# Changing a minibinder against a Bacillota head-tail connector protein

Target, the head-tail connector protein (possibly one domain of it): MSQELLNETKEYLRIEVDYTEEDPFLSNLILAAKEYVKNATSVVVDDSNGLHRLAIFILISHWYENREAVSTGSVSKNLEFSLKSILLQIENCYSGDVL

Starting binder, 89 residues: DDEEEEEKEREKQILILLKILKRILEKLEKRKFDKNAKDMVKSIIKLLANLIEEVKDDKDGKEILKIIKSLLKLSRKVLKEFEEKEEKD

The site on the target is mostly helical. It includes hydrophobic side chains such as Leu54, Ile58 and Ile86, the aromatic Tyr12, Phe57 and Phe81, and charged residues such as Glu4, Glu8, Glu11, Arg14 and Arg53. The starting binder has no reliably predicted position on it.

Every structure and outcome here comes from computation, with no assay behind it. Each trial changes the parent, meaning the best binder so far, and is compared with it.

## Trial 1: glutamine 13 to histidine

Our model suggests that histidine at binder position 13 leaves recognition of the target about the same. Both side chains are polar and can form hydrogen bonds, but neither design settles into a dependable pose, so there are no contacts to compare. The parent stays.

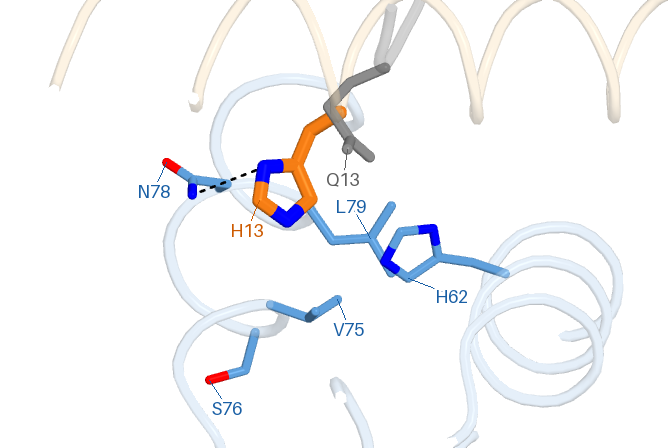
Glutamine 13 to histidine near the target's His62, Asn78 and Leu79, with the old side chain gray, the new one orange and target residues blue. Here and below, any dashes link polar atoms that lie close in one sampled model; only those that persist from model to model count as bonds in the text.

## Trial 2: arginine 10 to leucine, leucine 28 to phenylalanine, aspartate 39 to serine

Modeled together, these changes appear to impair binding. They remove two charges and enlarge a hydrophobic side chain in the binder's first helix. With placement uncertain before and after, contacts cannot explain the loss, and the changes are dropped.

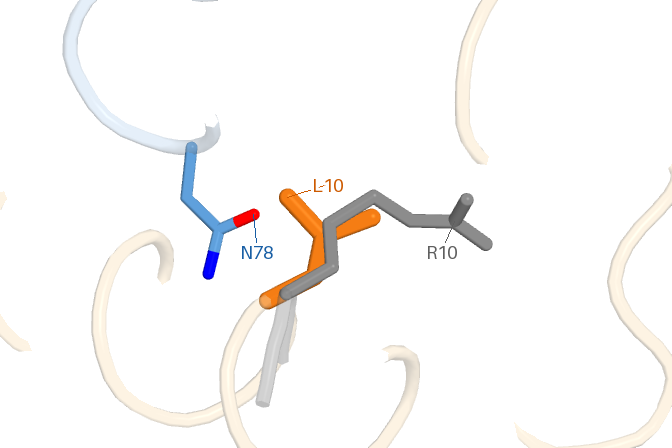
Arginine 10 to leucine, shown with the target's Asn78.

## Trial 3: glutamate 9 to glycine, isoleucine 14 to phenylalanine, leucine 17 to asparagine, leucine 21 to lysine

If these changes are made, binding is likely to be poorer. Glycine tends to destabilize helices, and two leucines in the first helix become polar or charged. Either could matter, but there is no trustworthy pose to check against. The parent stays.

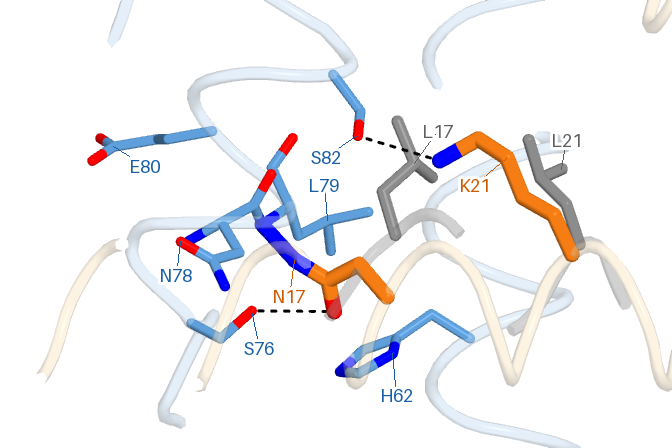
Leucine 17 to asparagine and leucine 21 to lysine near the target's His62, Leu79 and Ser82, with the old binder laid onto the new pose.

## Trial 4: glutamine 13 to histidine, methionine 40 to phenylalanine, leucine 51 to isoleucine

With these changes, the parent is predicted to remain the better binder. His13 alone is neutral, which casts suspicion on the second helix, where a rigid ring replaces a flexible methionine and isoleucine brings branching close to the backbone. The pose remains unresolved.

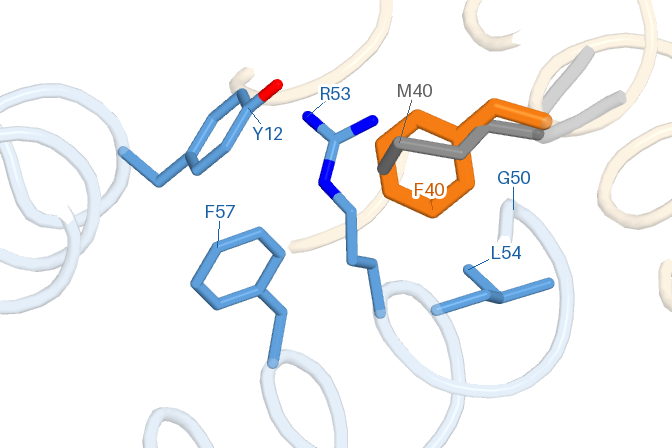
Methionine 40 to phenylalanine, shown with the target's Tyr12, Arg53, Leu54 and Phe57.

## Trial 5: glutamate 9 to asparagine, asparagine 36 to glutamate, serine 43 to aspartate

Our model suggests that this combination hinders recognition. It adds two negative charges to the binder's second helix, which may be unwelcome near the target's glutamates, though no reliable contacts support that reading. The parent is kept.

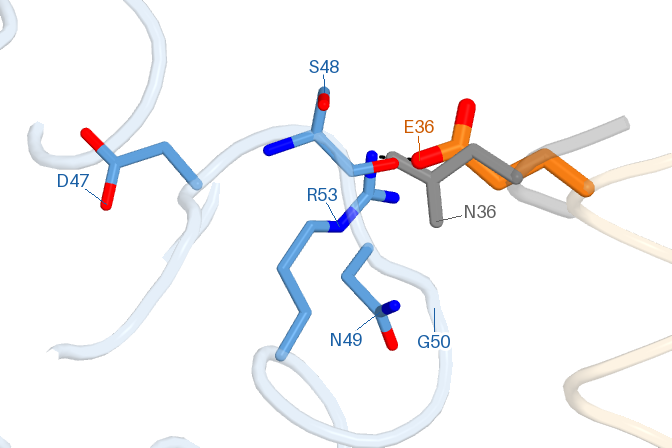
Asparagine 36 to glutamate, shown with the target's Asp47, Ser48 and Arg53.

## Trial 6: arginine 23 to tryptophan, isoleucine 24 to glutamine, lysine 27 to arginine, aspartate 39 to glutamate

In the model, this set appears to impair binding. Two changes preserve charge, while the others put a bulky ring and a polar amide side by side in the first helix. Neither design docks convincingly, so the cause stays open and the parent stands.

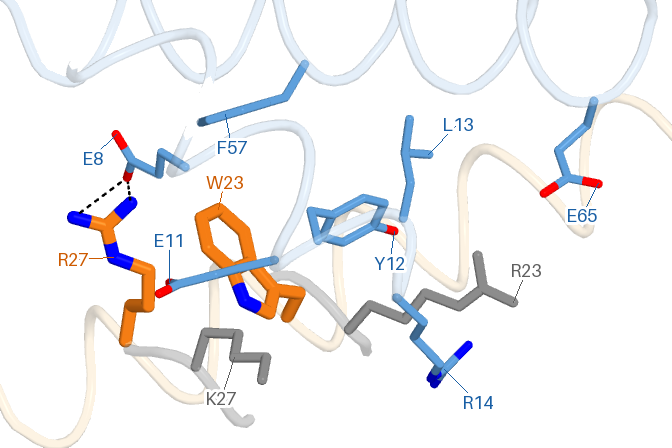
Arginine 23 to tryptophan and lysine 27 to arginine, shown with the target's Glu11, Tyr12, Arg14 and Glu65.

## Trial 7: lysine 27 to valine, lysine 30 to glutamate, asparagine 36 to arginine, lysine 46 to serine

If these changes are made, binding is likely to be far better. A well-defined pose appears. The binder's Val27 rests against the target's Glu11, Tyr12 and Arg14, and its Glu30 forms a salt bridge with that arginine. On the second helix, Arg36 pairs with the target's Glu4 and lies against Ser48 and Arg53, despite sharing the latter's charge. The binder's Ser46 only grazes the target's Gln89.

A plausible reading is that the old Lys27 and Lys30 repel the target's Arg14, whereas their replacements complement it. No single change can be credited, and all four enter the new parent.

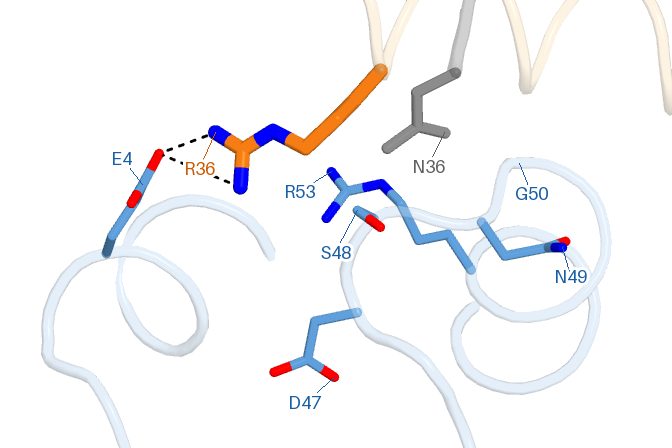
Asparagine 36 to arginine, shown with the target's Glu4, Asp47, Ser48 and Arg53.

## Trial 8: isoleucine 24 to glutamine, glutamate 26 to valine, leucine 28 to phenylalanine

Against this variant, the parent is predicted to remain much the better binder. In the parent, Ile24 and Leu28 both pack against the target's Tyr12, while Glu26 just brushes its Arg14. The variant has no dependable pose. A polar amide at 24 may suit this hydrophobic contact poorly, although the other changes could contribute.

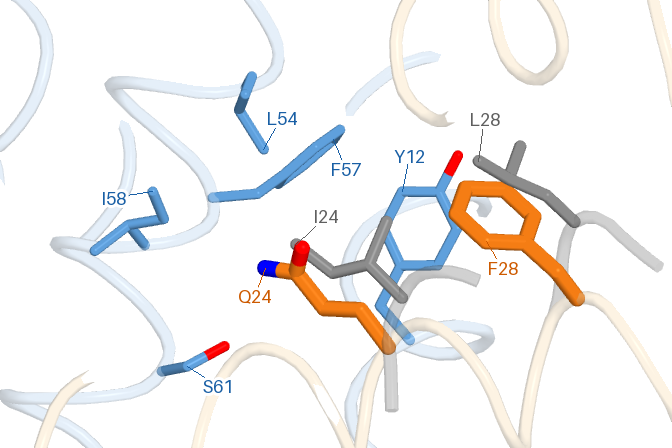
Isoleucine 24 to glutamine and leucine 28 to phenylalanine, shown with the target's Tyr12, Leu54 and Phe57.

## Trial 9: leucine 17 to histidine

Our model suggests that histidine at 17 hinders recognition. The binder's Leu17 nestles against the target's Ile58, Leu79 and Ser82. Histidine keeps contact with Ser82 and hydrogen-bonds to it, but loses both hydrophobic partners. The new bond apparently does not repay the lost packing, so leucine stays.

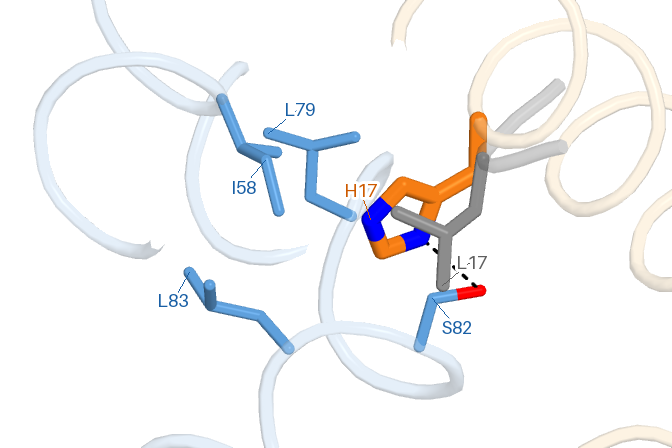
Leucine 17 to histidine, shown with the target's Ile58, Leu79 and Ser82.

## Trial 10: leucine 28 to phenylalanine, arginine 31 to lysine, isoleucine 44 to valine

When modeled, these changes appear to impair binding. The binder's Phe28 and Val44 keep their predecessors' target partners, Tyr12 and Leu54 respectively. The clearest difference is in the binder's loop, where Arg31 forms salt bridges with the target's Glu8 and Glu11 and a hydrogen bond with its Tyr12. Lys31 holds no lasting contact, perhaps because it lacks arginine's broad array of hydrogen-bond donors. The binder's Leu17 also loses the target's Leu79. The parent stays.

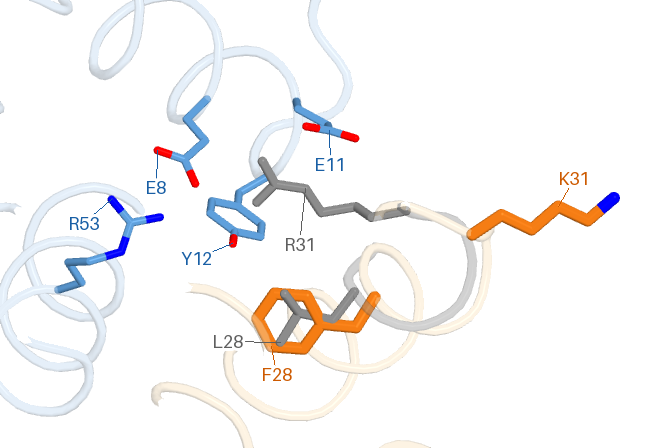
Arginine 31 to lysine and leucine 28 to phenylalanine, shown with the target's Glu8, Glu11, Tyr12 and Arg53.

## Trial 11: glutamine 13 to valine, leucine 17 to phenylalanine, isoleucine 20 to tryptophan, leucine 28 to tyrosine

If this set is introduced, binding is likely to be far poorer. The parent's Gln13 hydrogen-bonds to the target's backbone at Lys77 and Phe81, which a valine side chain cannot do. Its Leu17 and Ile20 both meet the target's Ile58, and its Leu28 meets Tyr12. Three larger rings may crowd this face of the helix, but the variant's pose is too uncertain to tell. None is kept.

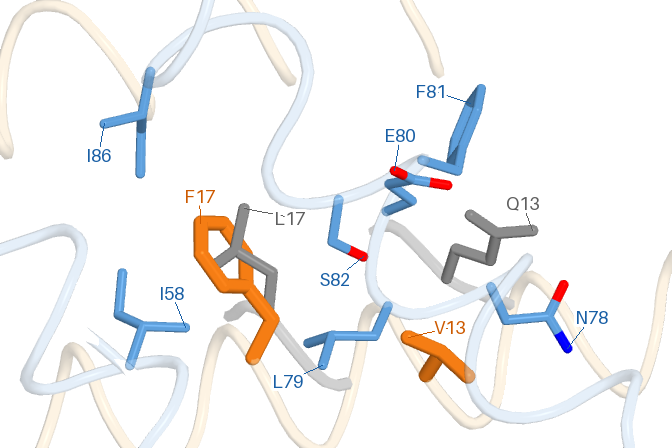
Glutamine 13 to valine and leucine 17 to phenylalanine, shown with the target's Ile58, Asn78, Phe81 and Ser82.

## Trial 12: leucine 21 to serine, arginine 36 to histidine, serine 43 to arginine, glutamate 54 to aspartate

With these changes, the parent is expected to stay far ahead as a binder. Its Leu21 packs on the target's Ile58, its Arg36 pairs with Glu4, its Ser43 hydrogen-bonds to the Leu51 backbone, and its Glu54 lies against Phe81. The variant loses a defined pose. Shortening three contacting side chains while putting a long one in serine's place probably disturbs the fit at several points.

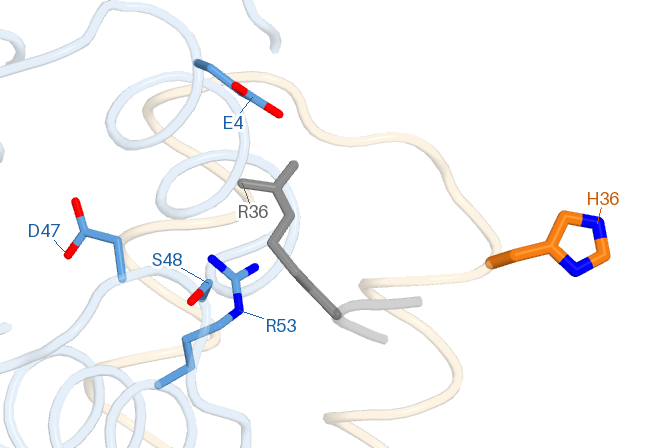
Arginine 36 to histidine near the target's Glu4, Asp47 and Arg53, with the variant laid onto the earlier design's pose.

## Trial 13: isoleucine 24 to phenylalanine

Our model suggests that phenylalanine at 24 enhances recognition. The binder's Ile24 reaches only the target's Tyr12, whereas Phe24 also meets Leu54, Phe57, Ile58 and Ser61. The ring seems to fill a largely hydrophobic hollow, consistent with the poorer predictions for both variants carrying Gln24.

Nearby contacts shift too. The binder's Arg36 gains a salt bridge with the target's Glu8 while leaving Ser48, and its Ser43 gains a hydrogen bond to the Gly50 backbone. Phe24 is carried forward.

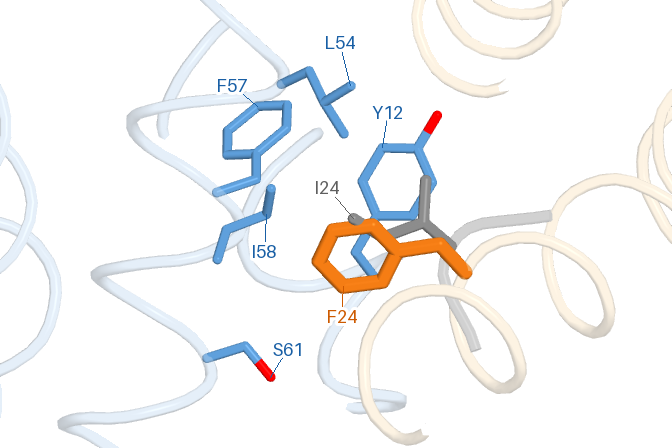
Isoleucine 24 to phenylalanine, shown with the target's Tyr12, Leu54, Phe57, Ile58 and Ser61.

## Trial 14: glutamate 26 to phenylalanine

Here the model places phenylalanine at 26, and it appears to impair binding. The binder's Glu26 makes only glancing contact with the target's Arg14, and the ring finds no steady partner. Elsewhere, the binder's Arg31 loses its packing on the target's Glu11 and its hydrogen bond to Tyr12. The direct contacts explain little, though losing a negative charge near Arg14 may matter. Glutamate stays.

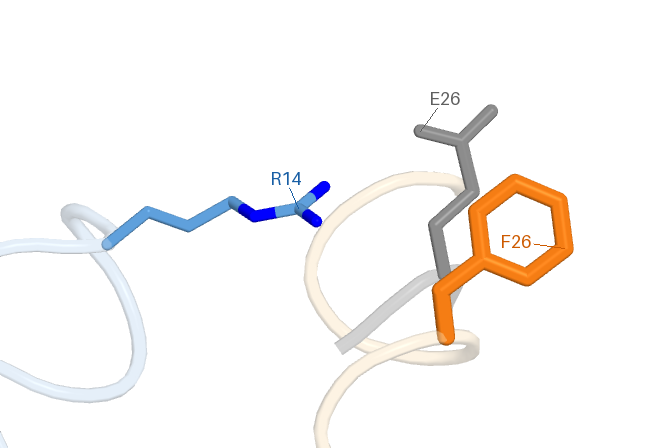
Glutamate 26 to phenylalanine, shown with the target's Arg14.

## Trial 15: arginine 31 to histidine, methionine 40 to glutamine, serine 46 to asparagine

If these changes are made, binding is likely to be much poorer. In the parent, Met40 packs among the target's Tyr12, Arg53, Leu54 and Phe57, Arg31 pairs with its Glu11, and Ser46 hydrogen-bonds to its Gln89. The variant cannot be placed reliably. Glutamine has roughly methionine's length but is polar, and histidine is shorter than arginine and mostly uncharged, so both are plausible causes. The parent stands.

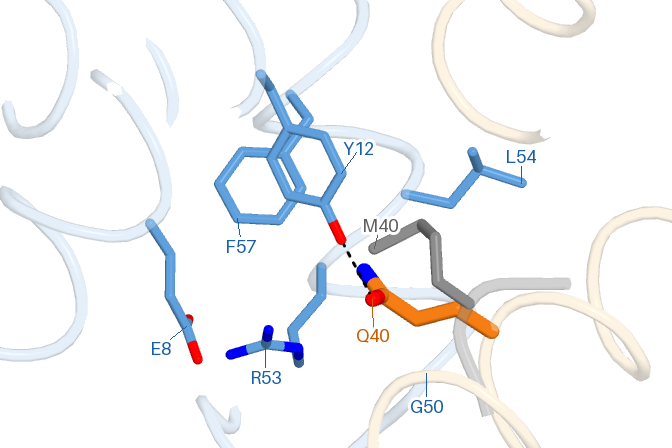
Methionine 40 to glutamine, shown with the target's Tyr12, Arg53, Leu54 and Phe57.

## Trial 16: leucine 17 to alanine, glutamate 30 to arginine, leucine 47 to isoleucine, asparagine 50 to glutamate

Given these changes, the parent is predicted to remain the better binder by a wide margin. The binder's Ala17 gives up packing on the target's Ile58 and Ser82 and scarcely reaches Leu79. Reversing the charge at 30 breaks the salt bridge to the target's Arg14, although the binder's Glu26 forms one instead. Its Ile47 keeps the target's Ile86 but loses Leu54, and position 50 stays marginal. The losses at 17 and 30 look the likeliest explanation.

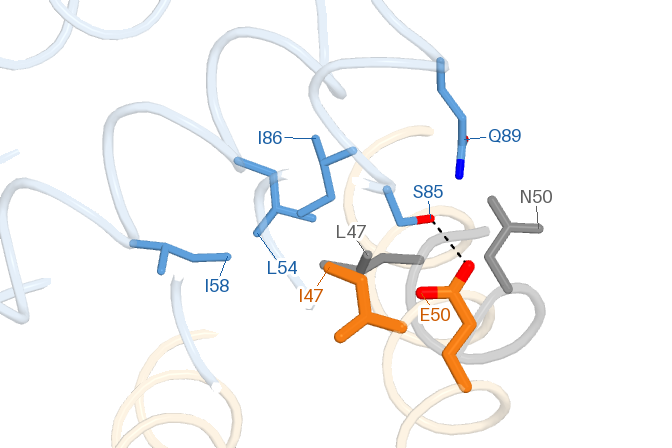
Leucine 47 to isoleucine and asparagine 50 to glutamate, shown with the target's Leu54, Ser85, Ile86 and Gln89.

## Trial 17: alanine 37 to arginine, leucine 47 to valine, aspartate 89 to glutamine

Our model suggests that this combination enhances recognition. The binder's Ala37 has no stable partner, whereas Arg37 reaches the target's Glu11 in a salt bridge. Val47 retains the target's Ile86 and gives up Leu54, and the binder's terminal residue 89 has no steady contact either way. The binder's Arg31 loses its hydrogen bond to the target's Tyr12 and sits near the like-charged Arg14. The added salt bridge plausibly outweighs these costs, but it is not tested alone. All three changes are kept.

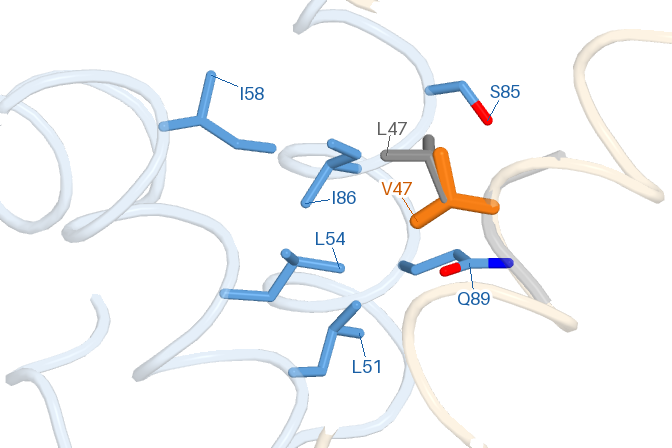
Leucine 47 to valine, shown with the target's Leu51, Leu54, Ile58 and Ile86.

## The resulting design

The best design combines the changes from trials 7, 13 and 17. It has a well-defined modeled interface and is predicted to bind far better than the starting binder.

Final binder: DDEEEEEKEREKQILILLKILKRFLEVLEERKFDKRRKDMVKSIISVLANLIEEVKDDKDGKEILKIIKSLLKLSRKVLKEFEEKEEKQ

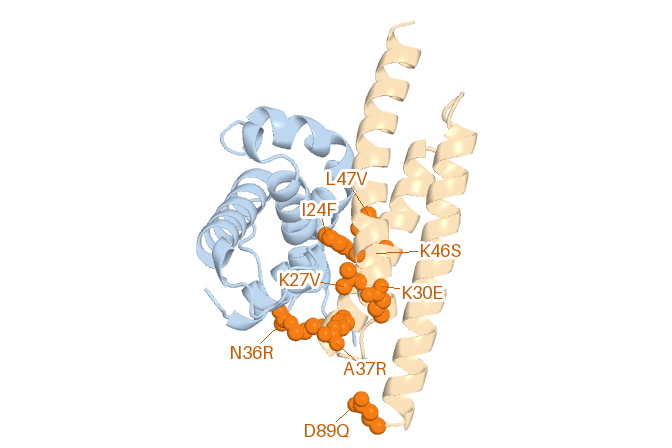
The whole final complex, with the target pale blue, the binder pale orange and side chains that differ from the start as orange spheres.

## What this target wants from a binder

The predictions favor a hydrophobic center over the target's Tyr12, Leu54, Phe57 and Ile58. On the binder, that means phenylalanine at 24, methionine at 40 and leucine at 17, supported by aliphatic side chains at 20, 21, 27, 28, 44 and 47. Single changes directly support Phe24 and Leu17, while the rest is inferred from contacts and grouped changes.

Around that center, the predictions favor matched charges: binder arginines at 31, 36 and 37 facing the target's Glu4, Glu8 and Glu11, and glutamate at 30, with Glu26 nearby, facing its Arg14. The binder's Gln13, Arg23, Ser43 and Ser46 add hydrogen bonds.

The modeled results argue against polar or much smaller side chains in the hydrophobic center, positive charge facing the target's Arg14, and shorter replacements for the binder's Arg31 or Arg36. They also discourage adding aromatic bulk indiscriminately: a ring helps at 24, where it finds a surface to cover, and hurts at 26, where it finds none.